Mutations in an antibody Fv directed at a bacterial tautomerase cis-CaaD-like domain

The target was a bacterial tautomerase cis-CaaD-like domain-containing protein, possibly a single domain of it: MPLYRCTTPVGTLDDTGRQRIAETITAIHCDLTGAPPTFVHVQFFDGPEPTLHGGIRAGRDATLTDRLIERCVREVGAIAGVEFSMRTTATNASSIFEGGRVFPEPGEEAAWLDAR

The starting Fv, with heavy (H:) and light (L:) chains each numbered sequentially, was: VH: DVQLQESGPSLVKPSQTLSLTCSVTGDSITSEFQSWIRKFPGNRLEYMGYVYDERTTAYNPSLKSRISITRDTSKNQYYLDLNSVTTEDTATYYCANYSGNYWGQGTLVTVSA VL: DIVLTQSPATLSVTPGNSVSLSCRASQSVSIFLHWYQQKSHESPRLLIKAASRRASGIPSRFSGSGSGTDFTLSINSVETEDFGMYFCQQIKTDNPTFGGGTKLEIK

All structures and binding effects described here were computed rather than measured, and would have to be confirmed by experiment.

The first mutant, H:T30→S + H:Y52→Q, scored level with the starting design. Position H:30, in CDR-H1, made no lasting contact with the target as either threonine or serine. In CDR-H2, H:Y52 had formed a hydrogen bond to target R57, whereas the glutamine only brushed target F39 and R57. Elsewhere, L:S30 gained packing against target E23. The tyrosine's hydrogen bond appeared dispensable in this setting, and the starting design remained the running best.

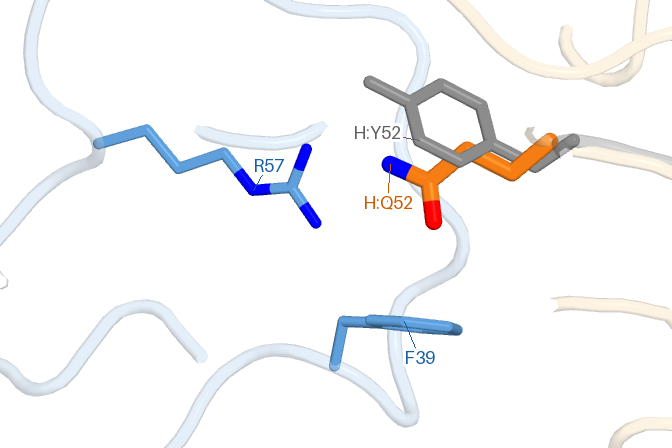
H:Y52→Q with target F39 and R57, showing the old side chain in gray, the new one in orange and target residues in blue. The close-ups each come from a single predicted structure, whose polar contacts are dashed; the text follows the consensus of the predictions, so the two can differ.

H:S99→R, in CDR-H3, was predicted to be advantageous and became the running best. The serine had only grazed target C30 and G34. The arginine packed against G34 and formed a hydrogen bond to the backbone of target D31, near the end of a helix. Its long side chain probably helped by bringing a hydrogen-bond donor within reach of a backbone carbonyl too distant for serine.

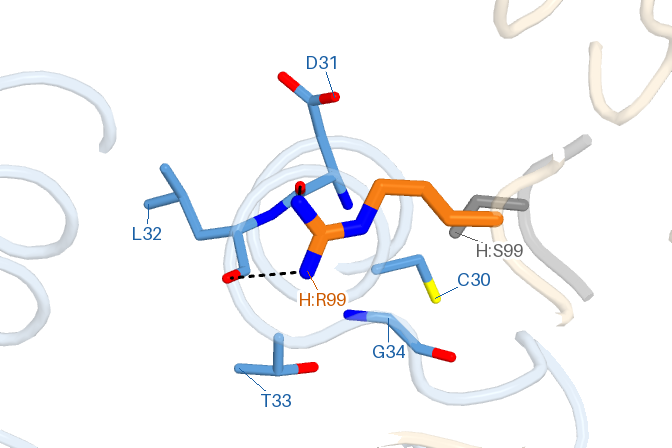
H:S99→R with target C30, D31, L32, T33 and G34.

The mutant H:Y98→F + L:I91→V scored above the running best, and both mutations were carried forward. In CDR-H3, the tyrosine had lain against target A35 and P36, while the phenylalanine lay against P36 and P37. In CDR-L3, the smaller valine preserved the contact that isoleucine had made with target P37, and H:Y52 also gained packing against target R57. Removing a hydroxyl beside nonpolar proline rings may have improved the fit, but this comparison alone could not divide the benefit between the two mutations.

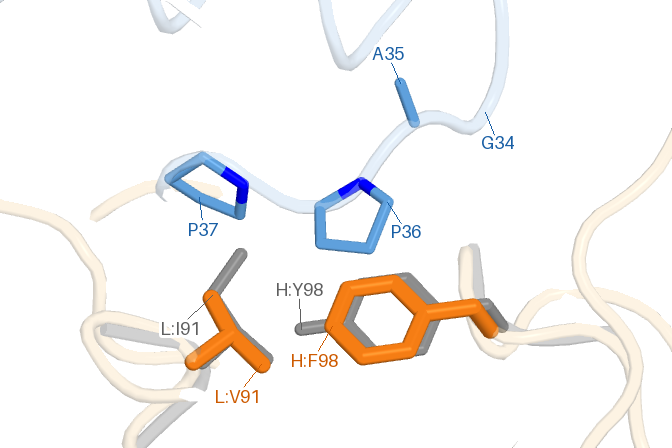
H:Y98→F + L:I91→V with target G34, A35, P36 and P37.

H:S31→T, in CDR-H1, was predicted to be tolerated but brought no gain and was not kept. Serine had been in marginal contact with target T33, and threonine was similarly marginal against T33 and R60. The added methyl group apparently found little to pack against.

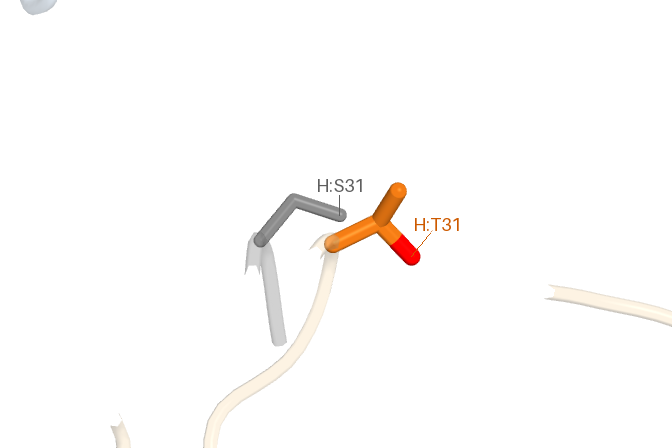
H:S31→T, with no target residue near enough to be drawn.

With H:F33→K, the Fv was far less likely to bind, by the model, and the mutation was discarded. This CDR-H1 phenylalanine had rested on a nonpolar patch formed by target A35, P36 and F39. The lysine mutant could not be placed reliably on the target, so its contacts could not be interpreted. A likely cause was the exchange of a broad hydrophobic ring for a flexible, charged side chain that is costly to bury.

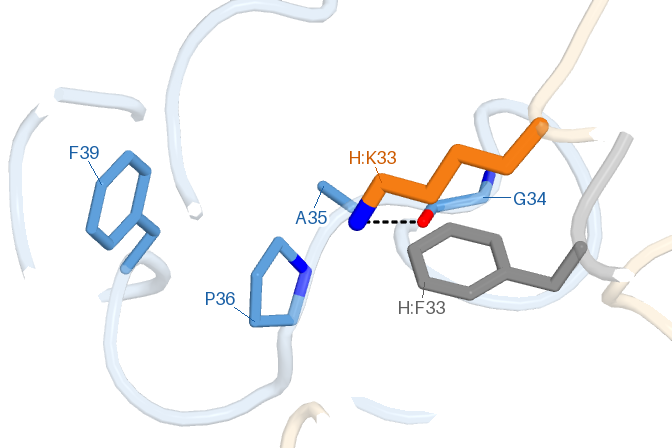
H:F33→K with target G34, A35, P36 and F39.

L:D94→N, in CDR-L3, scored about the same as the running best and was not adopted. Aspartate and asparagine each packed against target T38 and formed a hydrogen bond to it. Since the two are similar in shape and both can accept hydrogen bonds, the negative charge seemed unnecessary for this contact.

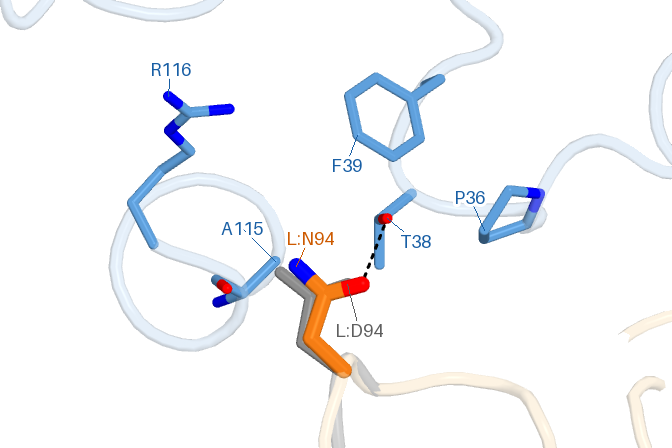
L:D94→N with target P36, T38, F39, A115 and R116, the old binder superimposed on the new pose.

L:F32→H, in CDR-L1, was predicted to be highly damaging and was rejected. The histidine still packed against target T26 and P37, as the phenylalanine had, but other contacts shifted. Packing was lost between H:F98 and target P37, H:Y52 and target R57, and L:D94 and target T38, although H:R99 gained a hydrogen bond to the backbone of target L32. The smaller, more polar ring may have suited this surface poorly and altered how the neighbouring loops sat.

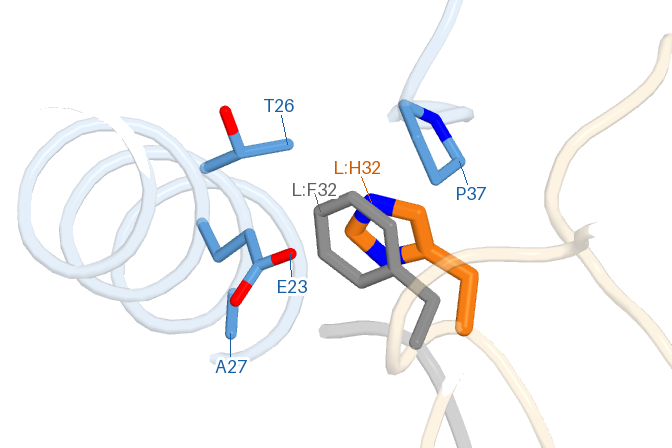
L:F32→H with target E23, T26, A27 and P37.

The reversion H:F98→Y scored below the running best, so phenylalanine was retained. Tyrosine kept the contact with target P36 but lost that with P37. Because L:V91 was present in both designs, this mutant isolated a preference for phenylalanine at H:98, plausibly because a hydroxyl was awkward to accommodate beside the prolines. The contribution of the valine remained unresolved.

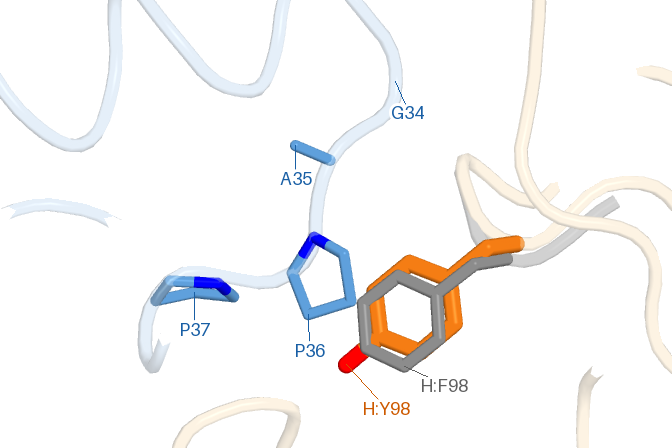
H:F98→Y with target G34, A35, P36 and P37.

The CDR-L3 mutant L:T93→N was about as likely to bind as the running best, by the model, and was set aside. Both side chains only skimmed target T38. The adjacent L:D94 lost its packing against T38 at no evident cost, which suggested that this packing contributed little.

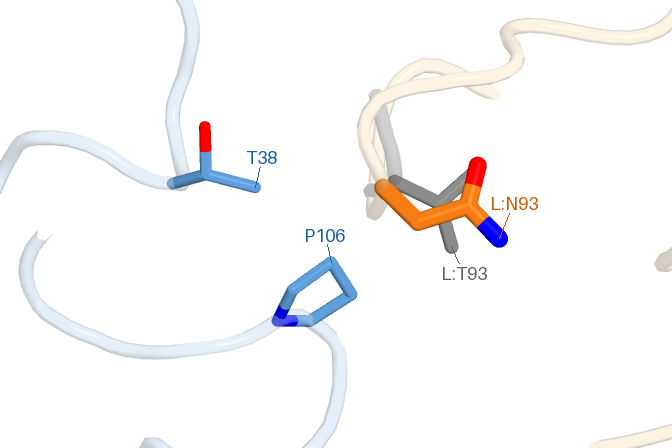
L:T93→N with target T38 and P106, the old binder superimposed on the new pose.

H:Y50→G scored far below the running best and was dropped. The CDR-H2 tyrosine had packed against target P36, whereas glycine made no stable contact. H:F33 also lost its contact with target A35, and L:D94 lost both its hydrogen bond and its packing with target T38. New contacts did not compensate: a backbone hydrogen bond from H:S31 to target R60, and packing of H:E32 on target G34 and of H:R99 on target D31. Removing the ring probably left P36 poorly enclosed and allowed the interface to shift.

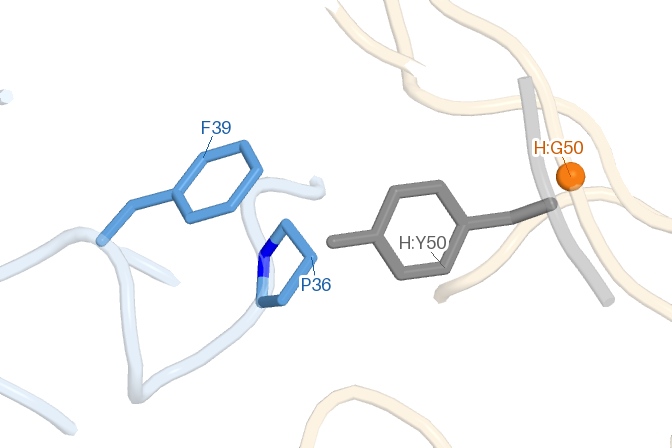
H:Y50→G with target P36 and F39.

L:K92→G made the Fv more likely to bind, by the model, and this mutant became the running best. Neither residue at this CDR-L3 position did more than graze target T38. Elsewhere, L:R53 gained packing against target A27, and L:D94 lost its packing against T38. These small changes did not clearly explain the result. Greater backbone freedom or the removal of a long, charged side chain may have let the light chain settle more favourably.

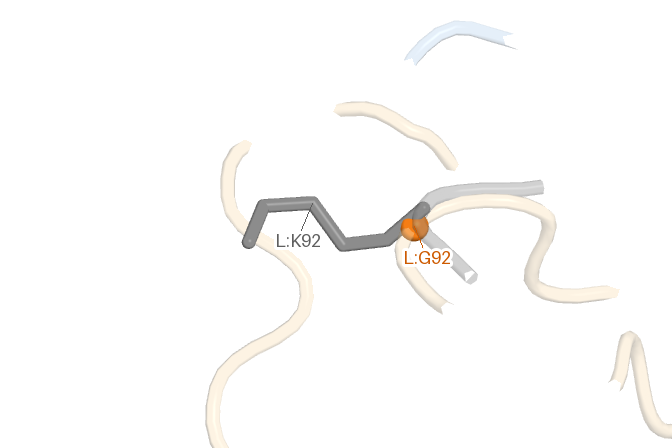
L:K92→G, with the old binder superimposed on the new pose and no target residue near enough to be drawn.

H:R55→G was predicted to be tolerated, without benefit, and the running best was unchanged. Neither arginine nor glycine held a persistent contact with the target, consistent with this CDR-H2 side chain contributing little to the interface.

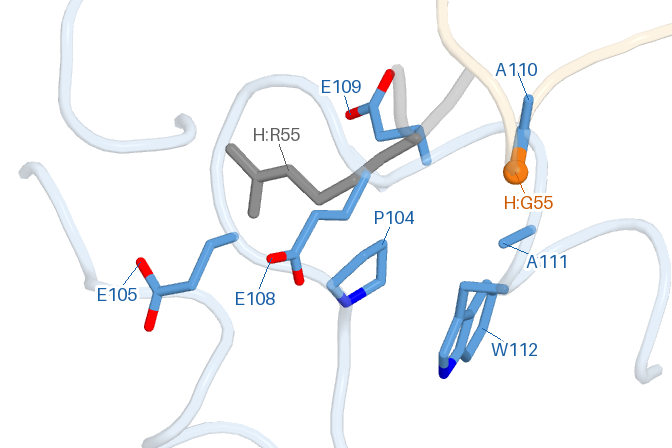
H:R55→G with target P104, E105 and E108 to W112.

The combination H:Y52→D + H:T57→P, both in CDR-H2, was predicted to be damaging and was not kept. In the running best, H:Y52 by now made only a glancing contact with target R57, and the aspartate made an equally faint one with target F39. Position H:57 had no stable contact before or after, but the neighbouring H:T56 lost its packing against F39. Proline may have distorted the loop, or the new charge may have been unfavourable beside an aromatic surface. The two effects could not be separated.

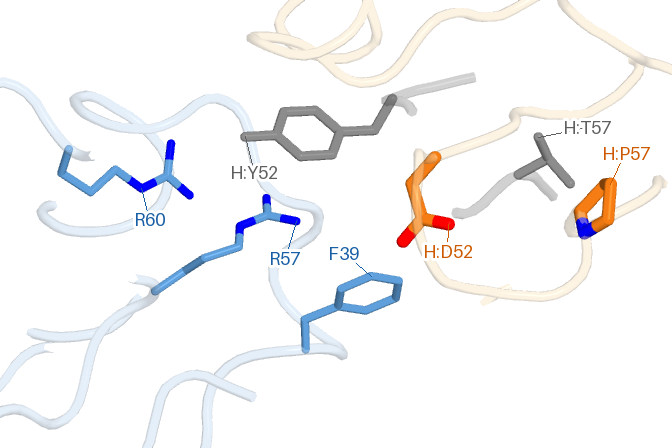
H:Y52→D + H:T57→P with target F39, R57 and R60.

The mutant H:T57→D + L:F32→S scored far below the running best and was rejected. Position H:57 again stayed out of steady contact. At L:32, the ring's packing against target T26 and P37 gave way to a slight touch of serine on P37. Loss of the ring was the more plausible cause, given the earlier result with histidine, although an effect of the heavy-chain aspartate could not be excluded.

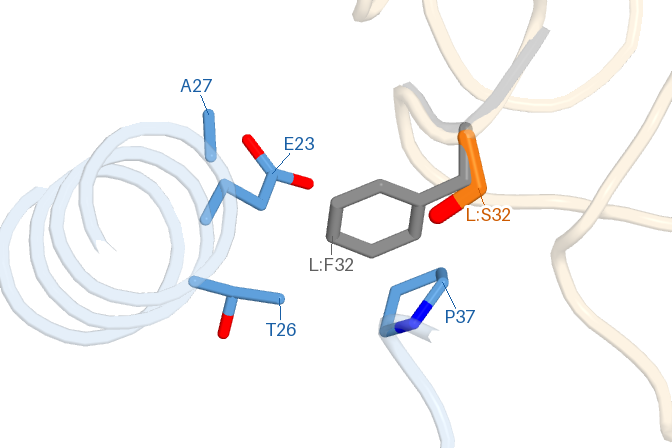
L:F32→S with target E23, T26, A27 and P37.

H:F33→Y scored on a par with the running best and was not carried forward. Tyrosine preserved the packing against target A35, P36 and F39 and extended it to G34, with no predicted gain. Together with the lysine mutant, this suggested that H:33 favoured an aromatic ring and, unlike H:98, could accommodate a hydroxyl without penalty.

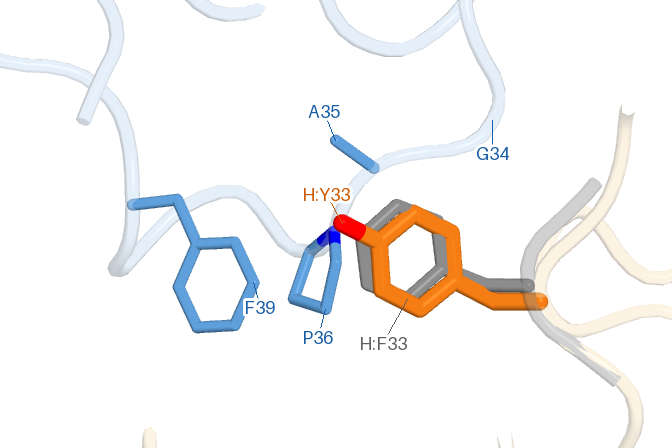
H:F33→Y with target G34, A35, P36 and F39.

The best design overall carried H:S99→R + H:Y98→F + L:I91→V + L:K92→G. It scored far above the starting Fv, and its interface was predicted with confidence.

Its sequence was: VH: DVQLQESGPSLVKPSQTLSLTCSVTGDSITSEFQSWIRKFPGNRLEYMGYVYDERTTAYNPSLKSRISITRDTSKNQYYLDLNSVTTEDTATYYCANFRGNYWGQGTLVTVSA VL: DIVLTQSPATLSVTPGNSVSLSCRASQSVSIFLHWYQQKSHESPRLLIKAASRRASGIPSRFSGSGSGTDFTLSINSVETEDFGMYFCQQVGTDNPTFGGGTKLEIK

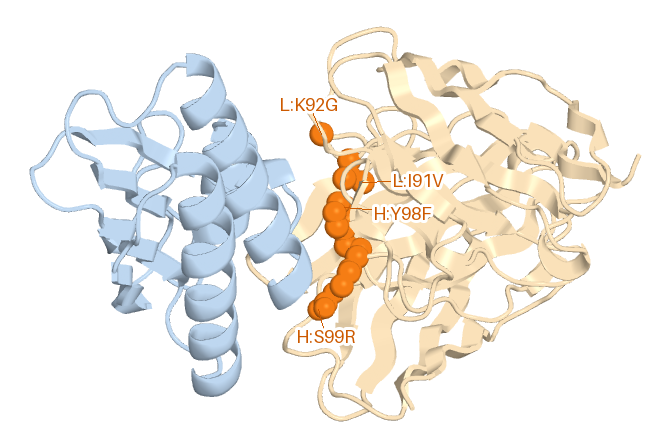
The final complex, with the target in pale blue, the binder in pale orange and the side chains that differ from the start as orange spheres.

Overall, the predictions favoured a binder that surrounded target A35, P36, P37 and F39 with aromatic and other nonpolar side chains. Phenylalanine or tyrosine at H:33 covered A35, P36 and F39, and tyrosine at H:50 lay against P36 and F39. Phenylalanine was preferred at H:98, over target A35 to P37, and at L:32, against target T26 and P37. Smaller residues completed this core, with L:V91 on P37 and H:T56 on F39.

Around the core, the predictions favoured arginine at H:99, which reached the backbone of target D31, and glycine over lysine at L:92. Either aspartate or asparagine at L:94 supplied a hydrogen bond to target T38. The final model also retained contacts of L:S30 and L:I31 with target E23, and salt bridges from L:K49 to target D31 and from L:R53 to target E75, although L:R53 also lay near the like charge of target R71. None of these four binder positions was varied. The substitutions tried at H:30, H:31, H:55 and L:93 made little apparent difference. The changes to avoid, by the model, were lysine at H:33, removal of the ring at H:50, a smaller polar residue at L:32, a hydroxyl on the ring at H:98, and the pairing of aspartate at H:52 with proline at H:57.